Antibody Fv variants against XapR

The target was the HTH-type transcriptional regulator XapR from Companilactobacillus bobalius, possibly a single domain: MELRVLRYFQAVASELNFSRAAEKLHVSQPTISRQLKDLEDEVGVTLIKRGGRSIELTSEGEYFSNQVNQILALTDKTLDNM

The starting Fv, numbered sequentially along its heavy (H:) and light (L:) chains, was: VH: QVQLQESGPGLVKPSETLSLTCTVSGGFTFFGIQIFGWIRQPPGKGLEWIGSILTSGSANYNPSLKSRVTISVDTSKNQFSLKMNSMTAADTAVYYCARLNIYVPSKESKRRDHYPAYWGQGTLVTVSS VL: QSALTQPPSVSGAPGQRVAISCTGSSANIGDGGAVHWYQQLPRTAPKLLIYGNDERRSGVPDRFSGSQSGTSASLVITGLQPEDEADYFCQSNDYSLKTIVFGTGTKVTVL

This is the structural model for those sequences.
């Protein structure tokens, strides 16, 4: 599990749209989608439901998003204090 | 990545108890709960789920085997185990340990399906006098 | 607890399309149980190919696809390759009994 993939997840959880998240992060949509499937596989649970025009988080995905936000905020604070 | 390795005797006498251990490395979950399972395959035949266990200690078993199977977990050693009593020739099989992932169909669904995503290499257990 | 039913074997020439059926019941697939698919090469452990009916695991070629309808599911292999010769198993869950059910297995032969 890498911080880069957690930032991918954070962007998708915020945008609820793979294309907008990919644009914001300057990566391709297939790359971000593949990386998030790998994250779900490592974590061992479905976080994101893909379907139709929109995506949504599972209940596990909402919990994970809250934890990721705290992890990334701590990381950013640590780098800013250096 | 998650890695699993079975260990235990390859030969068991009829009526005796099989005892296998699976050692897990490389993996953890953000939620703190993992699901592990045992699956067996008689030579040349299909796959049979034996049972699964949560890291909390809660287990579920194949109804056809439940009366003689116990699965346990030792989180301090990153291990889980299988004990199967009253072994017979019909229990000769390759035994696999696995980590199971959870599939969630939708945000609204309470259904949580389990599927073995990571497998050990398997260990052959022969039941013979 | 009944196994999911698969054909014992299917075959095709390189480049062709083969389909493997997986038939369950109202207790598993028909109750909303997702179908997962495994490839087993000779003398190796099964490897997850498809999960959640139709999601390919990372690294699985897109010539493998899954679908589900009613009490049945299907794995389709297009552009059949010699290395696809293996046994294939489906798997689902009985949610009410909290059990896992595997299919009977299908041997794919590449002619």
């Amino acid at each position: 599990m890498e911080l880069r993939v957690l930032r991918y997840f954070q962007a998708v959880a915020s945008e609820l749209n793979f294309s907008r998240a990919a644009e914001k992060l300057h990566v391709s949509q297939p790359t971000i989608s593949r990386q998030l499937k790998d994250l779900e596989d490592e974590v061992g649970v479905t976080l994101i439901k893909r379907g139709g025009r929109s995506i949504e988080l599972t209940s596990e995905g909402e919990y994970f998003s809250n934890q990721v936000n705290q992890i990334l905020a701590l990381t950013d604070k640590t780098l800013d204090n250096m | 990545q998650v890695q699993l390795q079975e260990s235990g005797p390859g030969l068991v006498k009829p009526s005796e108890t099989l005892s296998l251990t699976c050692t897990v490395s490389g993996g953890f979950t953000f939620f703190g709960i993992q699901i592990f399972g045992w699956i067996r395959q008689p030579p040349g035949k299909g796959l049979e789920w034996i049972g699964s266990i949560l890291t909390s200690g809660s287990a579920n078993y194949n109804p056809s085997l439940k009366s003689r199977v116990t699965i346990s977990v030792d989180t301090s050693k990153n291990q889980f185990s299988l004990k199967m009593n009253s072994m017979t020739a019909a229990d000769t099989a390759v035994y696999y340990c696995a980590r199971l992932n959870i599939y969630v169909p939708s945000k609204e669904s309470k259904r949580r399906d389990h599927y073995p995503a990571y497998w050990g290499q398997g260990t052959l257990v022969t039941v013979s006098s | 607890q009944s196994a999911l039913t698969q054909p014992p074997s299917v075959s095709g020439a390189p480049g062709q399309r083969v389909a493997i059926s997986c038939t369950g019941s109202s207790a598993n697939i028909g109750d909303g149980g997702a179908v997962h698919w495994y490839q087993q090469l000779p003398r190796t452990a099964p490897k997850l190919l498809i999960y959640g009916n139709d999601e390919r695991r990372s690294g699985v070629p897109d010539r493998f696809s899954g679908s589900q309808s009613g009490t049945s599911a299907s794995l389709v292999i297009t552009g059949l390759q010699p290395e696809d010769e293996a046994d294939y198993f489906c798997q689902s869950n009985d949610y009410s009994l909290k059990t896992i059910v595997f299919g009977t297995g299908t041997k794919v032969t590449v002619l």

All structures here were computed, and every statement about binding rests on a prediction rather than a measurement.

The first variant changed H: valine 104 to glutamate and H: proline 105 to threonine, and ranked far worse than the starting design, the initial baseline. In CDR-H3, H:Val104 had rested against Thr46 and Thr58 (unprefixed residues are the target's). Glutamate paired with Lys49 but lost that packing and sat near the like-charged Glu60. The backbone hydrogen bond from position H:105 to Lys49 also disappeared.

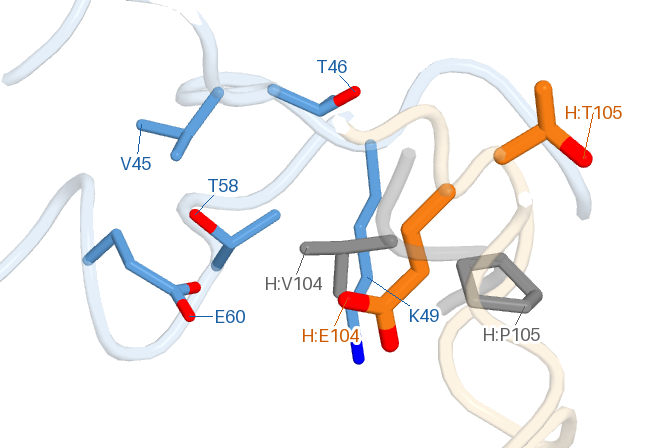
H: valine 104 to glutamate and H: proline 105 to threonine, with old side chains gray, new ones orange, and target residues including Thr46, Lys49 and Glu60 blue. In every panel, a dashed line is a polar contact in that particular model; only those that persist from model to model count as bonds in the text.

Changing H: serine 106 to glycine and L: tyrosine 51 to glutamate was predicted to weaken binding greatly. The framework glutamate gained a salt bridge to Lys37, while H:Tyr118 lost its bond to the Asp41 backbone. Glycine may have loosened CDR-H3, but the contacts offered no clear explanation.

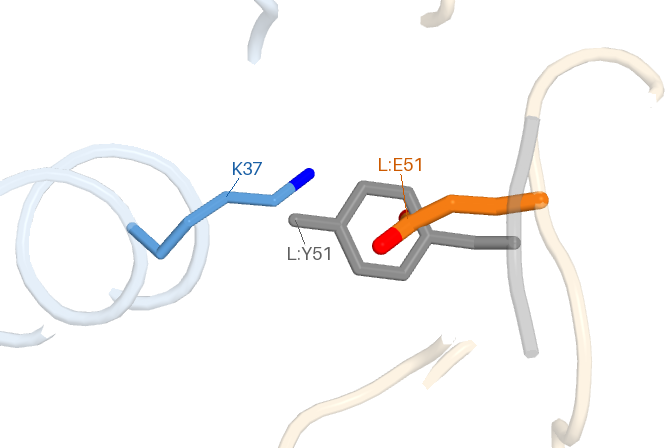
L: tyrosine 51 to glutamate, beside Lys37.

A variant taking H: glutamate 108 to aspartate and H: lysine 110 to aspartate outperformed the baseline in silico. H:Glu108 had lain near Glu56, and the shorter acid plausibly eased that repulsion. Position H:110 made no lasting contact in either form. Nearby, H:Ser106 gained a hydrogen bond to the Gly51 backbone and H:Arg112 one to Ser59, although links to Lys49 and Glu62 were lost. Both replacements entered the baseline.

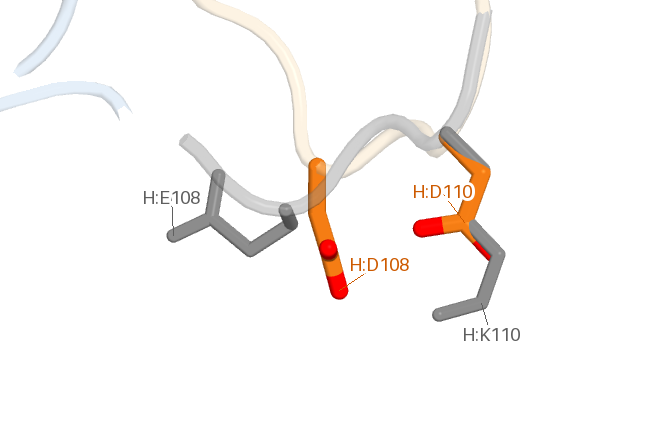
H: glutamate 108 to aspartate and H: lysine 110 to aspartate, with the old binder laid onto the new pose.

Replacements of H: valine 104 to leucine and H: arginine 112 to serine were computed to be highly unfavorable. The variant could not be placed reliably on the target, leaving its contacts unknown. Serine could not have preserved the arginine's salt bridge to Glu60, and leucine may have fitted poorly against Thr46 and Thr58.

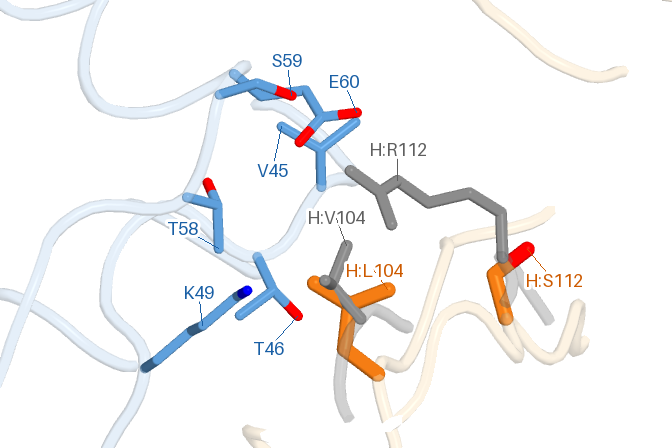
H: valine 104 to leucine and H: arginine 112 to serine, with Thr46, Thr58, Ser59 and Glu60.

With H: tyrosine 103 to valine and L: arginine 57 to lysine, the design ranked far worse. Position H:103 still only grazed Thr46, and the CDR-L2 lysine kept the salt bridge to Asp41. The cost may have been indirect: H:Lys107 found new contacts, while other CDR-H3 residues let go of Thr58, Gly51 and the Asp41 backbone.

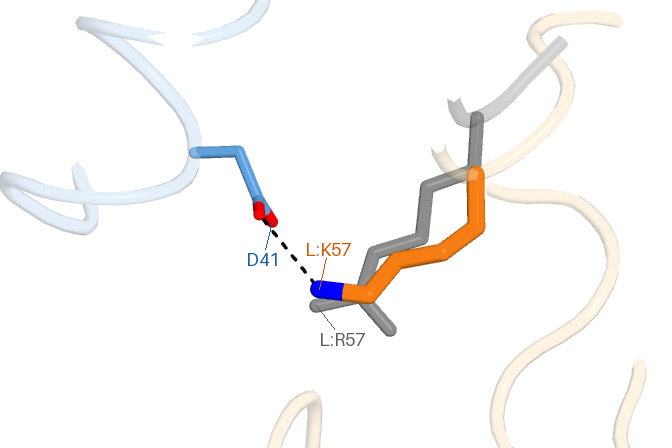
L: arginine 57 to lysine, beside Asp41.

In CDR-H1, changing H: phenylalanine 28 to serine and H: phenylalanine 31 to isoleucine was predicted to weaken binding. Together the rings had covered a largely hydrophobic patch including Met1, Val43, Val45, Tyr63 and Phe64. Serine only brushed the target and isoleucine made no stable contact, so lost burial was the likely cause.

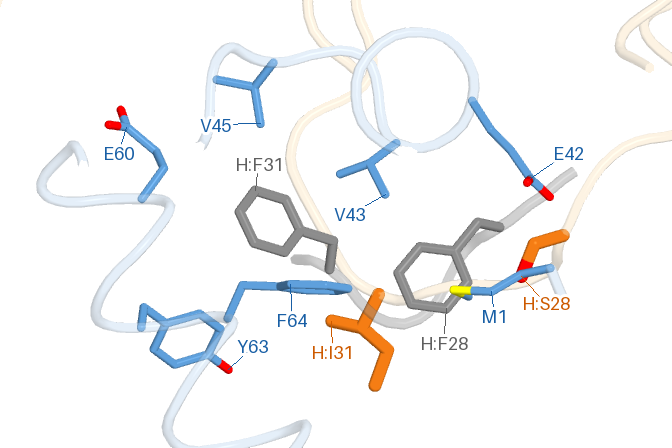
H: phenylalanine 28 to serine and H: phenylalanine 31 to isoleucine, with Met1, Val43, Tyr63 and Phe64.

Changing H: leucine 100 to isoleucine and L: tyrosine 51 to phenylalanine left the ranking about the same, and neither was kept. Both were conservative replacements at positions with little or no target contact. Hydrogen bonds from H:Asn101 to Asp41 and H:Ile102 to Thr46, both involving target side chains, dropped out without evident cost.

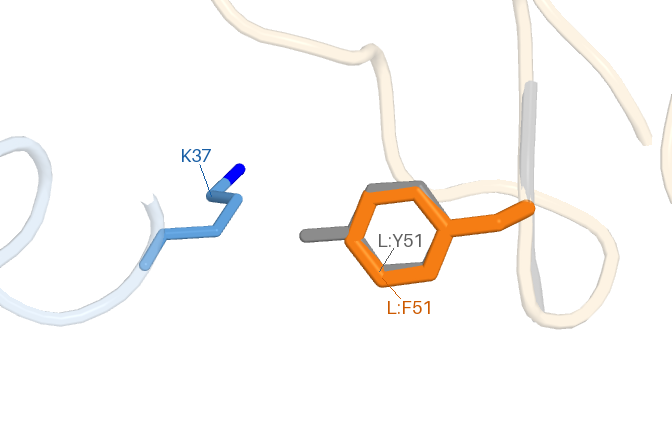
L: tyrosine 51 to phenylalanine, near Lys37.

The variant with H: phenylalanine 31 to arginine and H: alanine 117 to arginine underperformed heavily in silico. H:Arg31 abandoned the hydrophobic patch. H:Arg117 formed a salt bridge to Asp41, but L:Arg57 lost its own, so one ion pair apparently just displaced another.

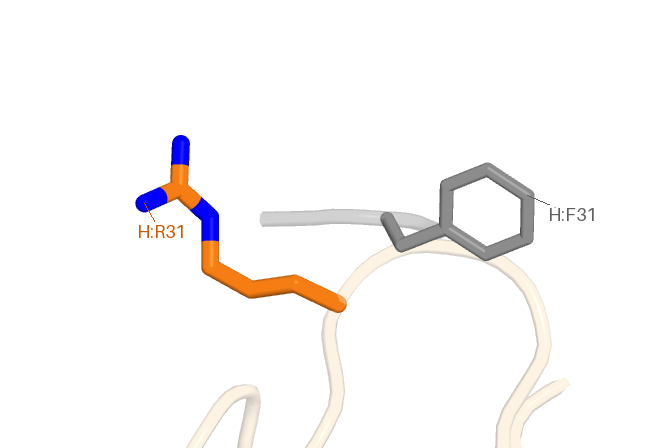
H: phenylalanine 31 to arginine, with the old binder laid onto the new pose.

Combining H: asparagine 101 to serine, L: glutamate 55 to aspartate and L: arginine 56 to lysine was computed to be strongly unfavorable. H:Asn101 had hydrogen-bonded to both the backbone and side chain of Asp41. Serine, probably too short to reach, retained only the packing against Gly44. L:Asp55 still paired with Lys37, and position H:106 lost its bond to Gly51, while L:Lys56 gave up only a marginal contact.

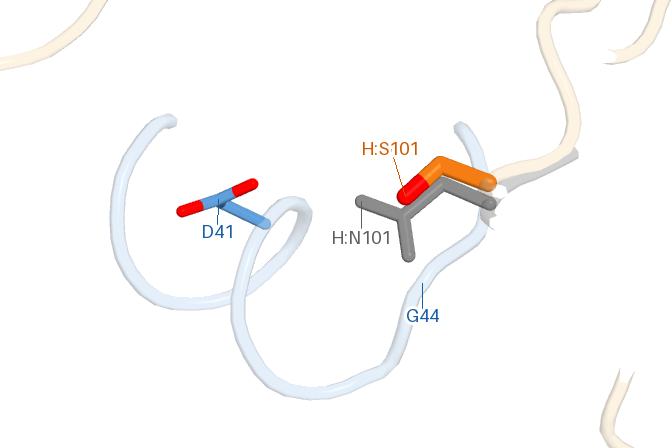
H: asparagine 101 to serine, with Asp41 and Gly44.

Changing H: glycine 32 to phenylalanine and H: aspartate 113 to serine was predicted to strengthen binding. Where glycine had made no lasting contact, the new ring lay against Val43, Val45, Leu47, Glu60, Tyr63 and Phe64. H:Phe31 shifted from Glu60 and Tyr63 toward Met1 and Gln67. Fuller coverage of the patch seemed the likeliest reason, though position H:113, away from the target, was not tested alone. Both replacements were carried forward.

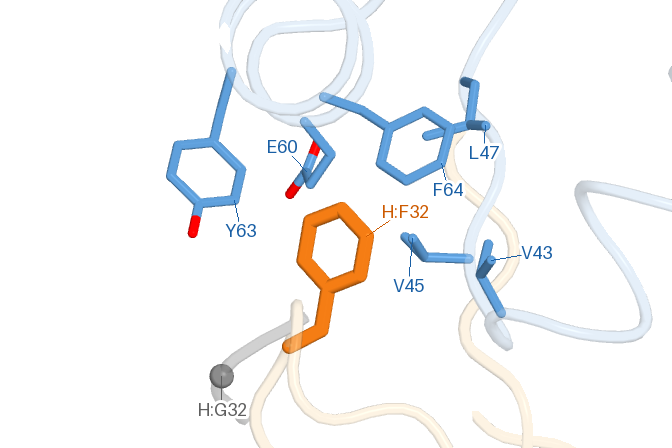
H: glycine 32 to phenylalanine, among Val43, Val45, Leu47, Tyr63 and Phe64.

A variant with H: asparagine 101 to glutamine and H: tyrosine 103 to arginine ranked far below this baseline. Glutamine reproduced the bonds to Asp41, and arginine, like tyrosine, merely skimmed Thr46. Only the bond from H:Tyr118 to the Asp41 backbone was lost, leaving the size of the drop unexplained.

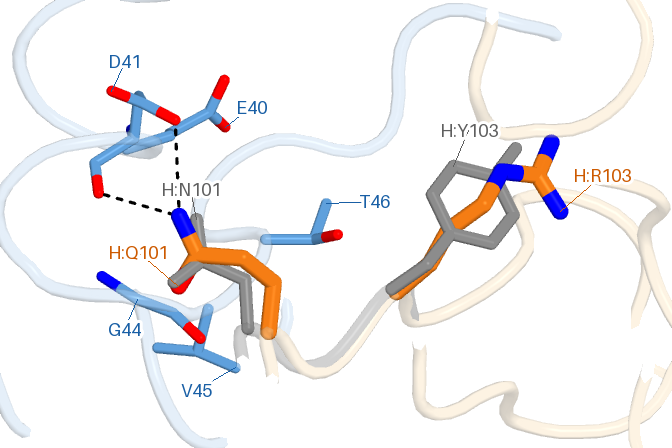
H: asparagine 101 to glutamine and H: tyrosine 103 to arginine, near Asp41, Gly44 and Thr46.

Together, H: threonine 29 to serine, H: isoleucine 102 to phenylalanine and L: tyrosine 51 to arginine were predicted to weaken binding sharply. H:Phe102 kept the backbone pairing with Gly44 and Thr46, but position H:29 lost its contact with Val43. L:Arg51 paired with Glu40 while approaching the like-charged Arg50, and L:Glu55 parted from Lys37. Disturbed charge pairing may therefore have contributed.

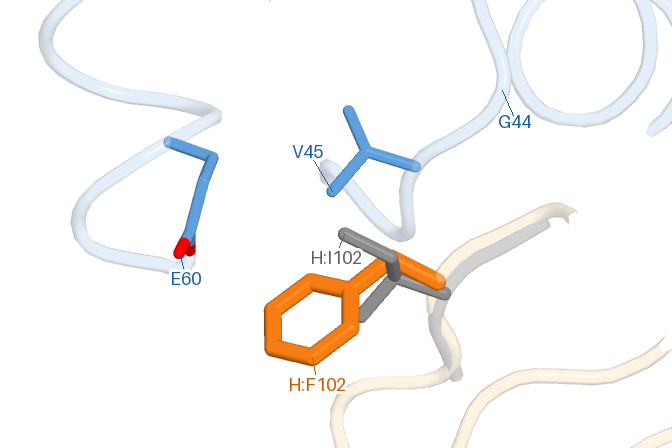
H: isoleucine 102 to phenylalanine, with Gly44, Val45 and Glu60.

The combination of H: phenylalanine 28 to serine, H: isoleucine 33 to proline and H: valine 104 to isoleucine was computed to be favorable. H:Ile104 kept valine's branching and contacts while also reaching Val45 and Glu60. H:Phe28 had by now left the patch, so serine, unlike before, sacrificed no packing, and it added a hydrogen bond to Glu42. H:Pro33 stayed off the target but may have shaped the loop. All three joined the baseline, their separate shares unknown.

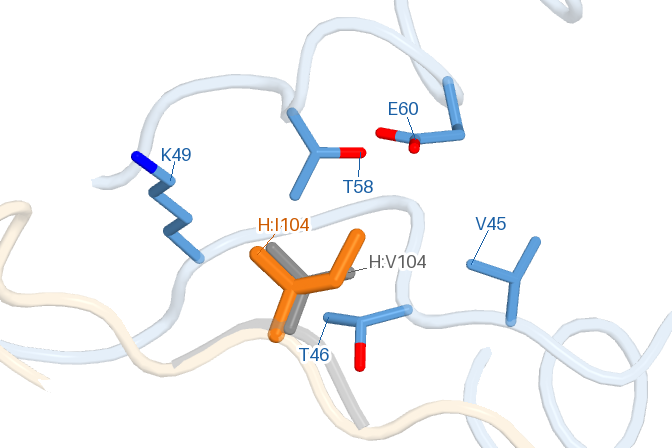
H: valine 104 to isoleucine, with Val45, Thr46, Thr58 and Glu60.

With H: phenylalanine 32 to tyrosine, H: asparagine 101 to serine and L: tyrosine 51 to alanine, the design greatly underperformed in silico. No trustworthy model of the complex emerged. A hydroxyl in the hydrophobic patch and loss of the asparagine's bonds to Asp41 were both possible causes.

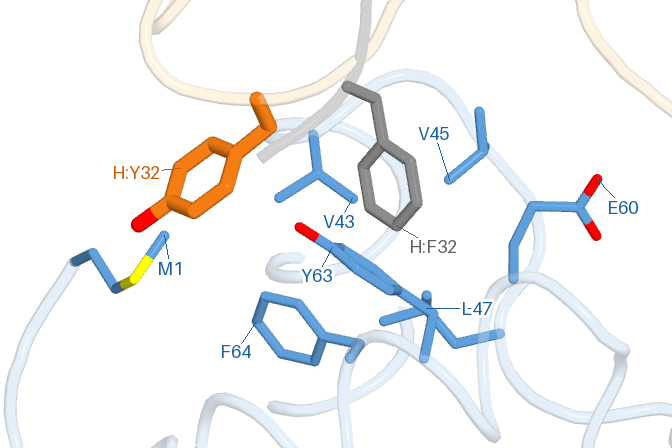
H: phenylalanine 32 to tyrosine, with Val43, Leu47, Tyr63 and Phe64.

Changing H: serine 28 to glycine and H: isoleucine 102 to phenylalanine gave a variant that ranked worse. Glycine removed the hydrogen bond to Glu42. H:Phe102 retained the backbone pairing and the contact with Val45 but lost a bond to the Thr46 side chain. Either loss could have mattered.

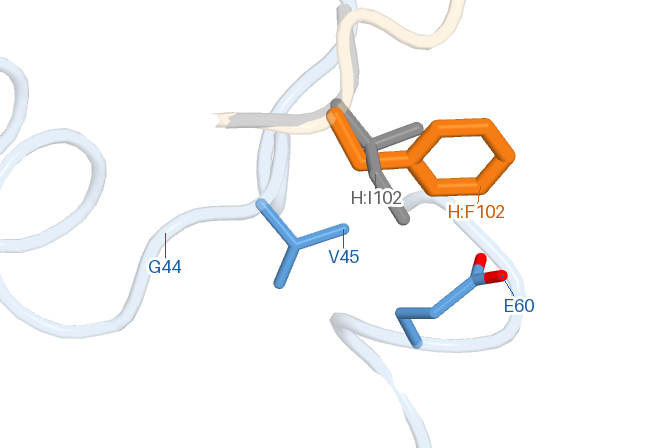
H: isoleucine 102 to phenylalanine, near Gly44, Val45 and Glu60.

Weaker binding was predicted for H: glycine 27 to asparagine, H: phenylalanine 32 to lysine and H: isoleucine 102 to leucine. Of the ring's partners, lysine kept only Val45, and H:Phe31 lost Met1 and Ile71, suggesting a less well covered patch. H:Leu102 preserved the backbone pairing, while H:Asn27 made no stable contact.

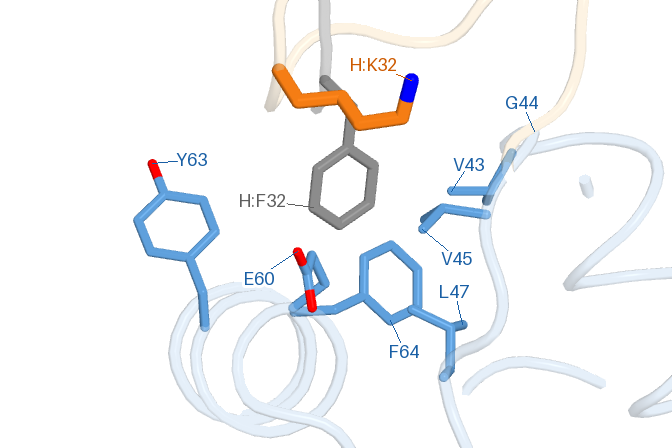
H: phenylalanine 32 to lysine, with Val43, Val45, Tyr63 and Phe64.

Changing H: phenylalanine 31 to methionine and H: phenylalanine 32 to arginine was computed to be unfavorable. Methionine held none of the ring's contacts with Met1, Phe64, Gln67 and Ile71. Arginine lay against Val43 and bonded to the backbone of Glu42 and Val43, apparently a poor exchange for aromatic packing.

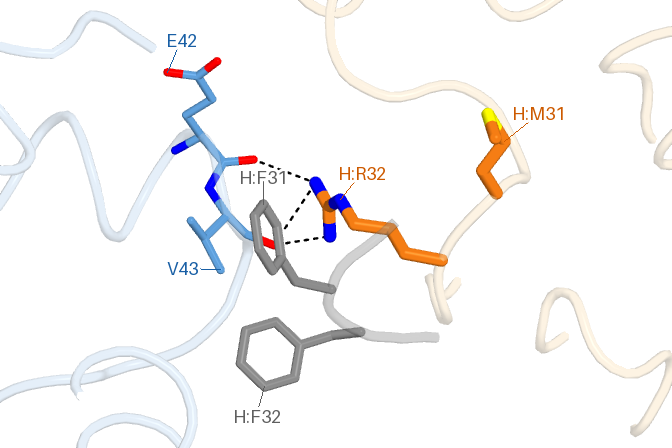
H: phenylalanine 31 to methionine and H: phenylalanine 32 to arginine, near Glu42 and Val43, with the old binder laid onto the new pose.

The best design carried H:Ser28, H:Phe32, H:Pro33, H:Ile104, H:Asp108, H:Asp110 and H:Ser113. It ranked far better than the start, and its interface was modelled with confidence. Its sequence was: VH: QVQLQESGPGLVKPSETLSLTCTVSGGSTFFFPQIFGWIRQPPGKGLEWIGSILTSGSANYNPSLKSRVTISVDTSKNQFSLKMNSMTAADTAVYYCARLNIYIPSKDSDRRSHYPAYWGQGTLVTVSS VL: QSALTQPPSVSGAPGQRVAISCTGSSANIGDGGAVHWYQQLPRTAPKLLIYGNDERRSGVPDRFSGSQSGTSASLVITGLQPEDEADYFCQSNDYSLKTIVFGTGTKVTVL

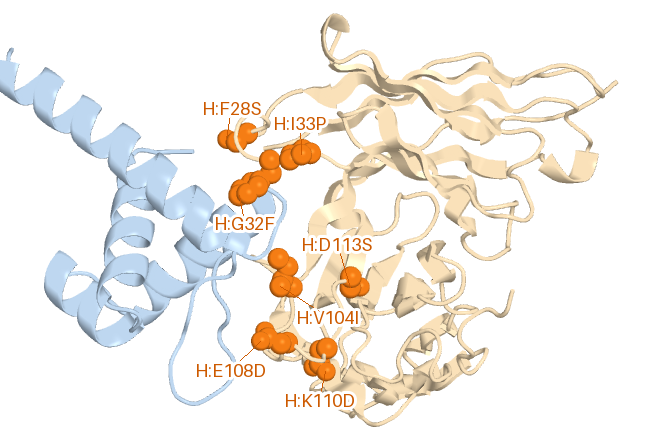
The final complex, with the target pale blue, the binder pale orange and side chains that differ from the start as orange spheres.

Overall, the predictions favored phenylalanines at H:31 and H:32 over the hydrophobic patch around Val43, Tyr63 and Phe64. In CDR-H3 they favored H:Ile102, whose backbone paired with Gly44 and Thr46, and a beta-branched hydrophobic residue at H:104. Polar contacts surrounded this core: H:Arg99, H:Asn101, H:Tyr118 and L:Arg57 converged on Asp41, H:Ser28 met Glu42, and salt bridges joined L:Glu55 to Lys37, H:Asp108 to Lys49 and H:Arg112 to Glu60.

Because replacements always came in groups, preferences at single positions remained inferences. The predictions argued against giving up either ring, putting charge at H:31, H:32 or H:104, placing like charges near Glu56, Glu60 or Arg50, and replacing H:Asn101 or H:Ile102, even conservatively.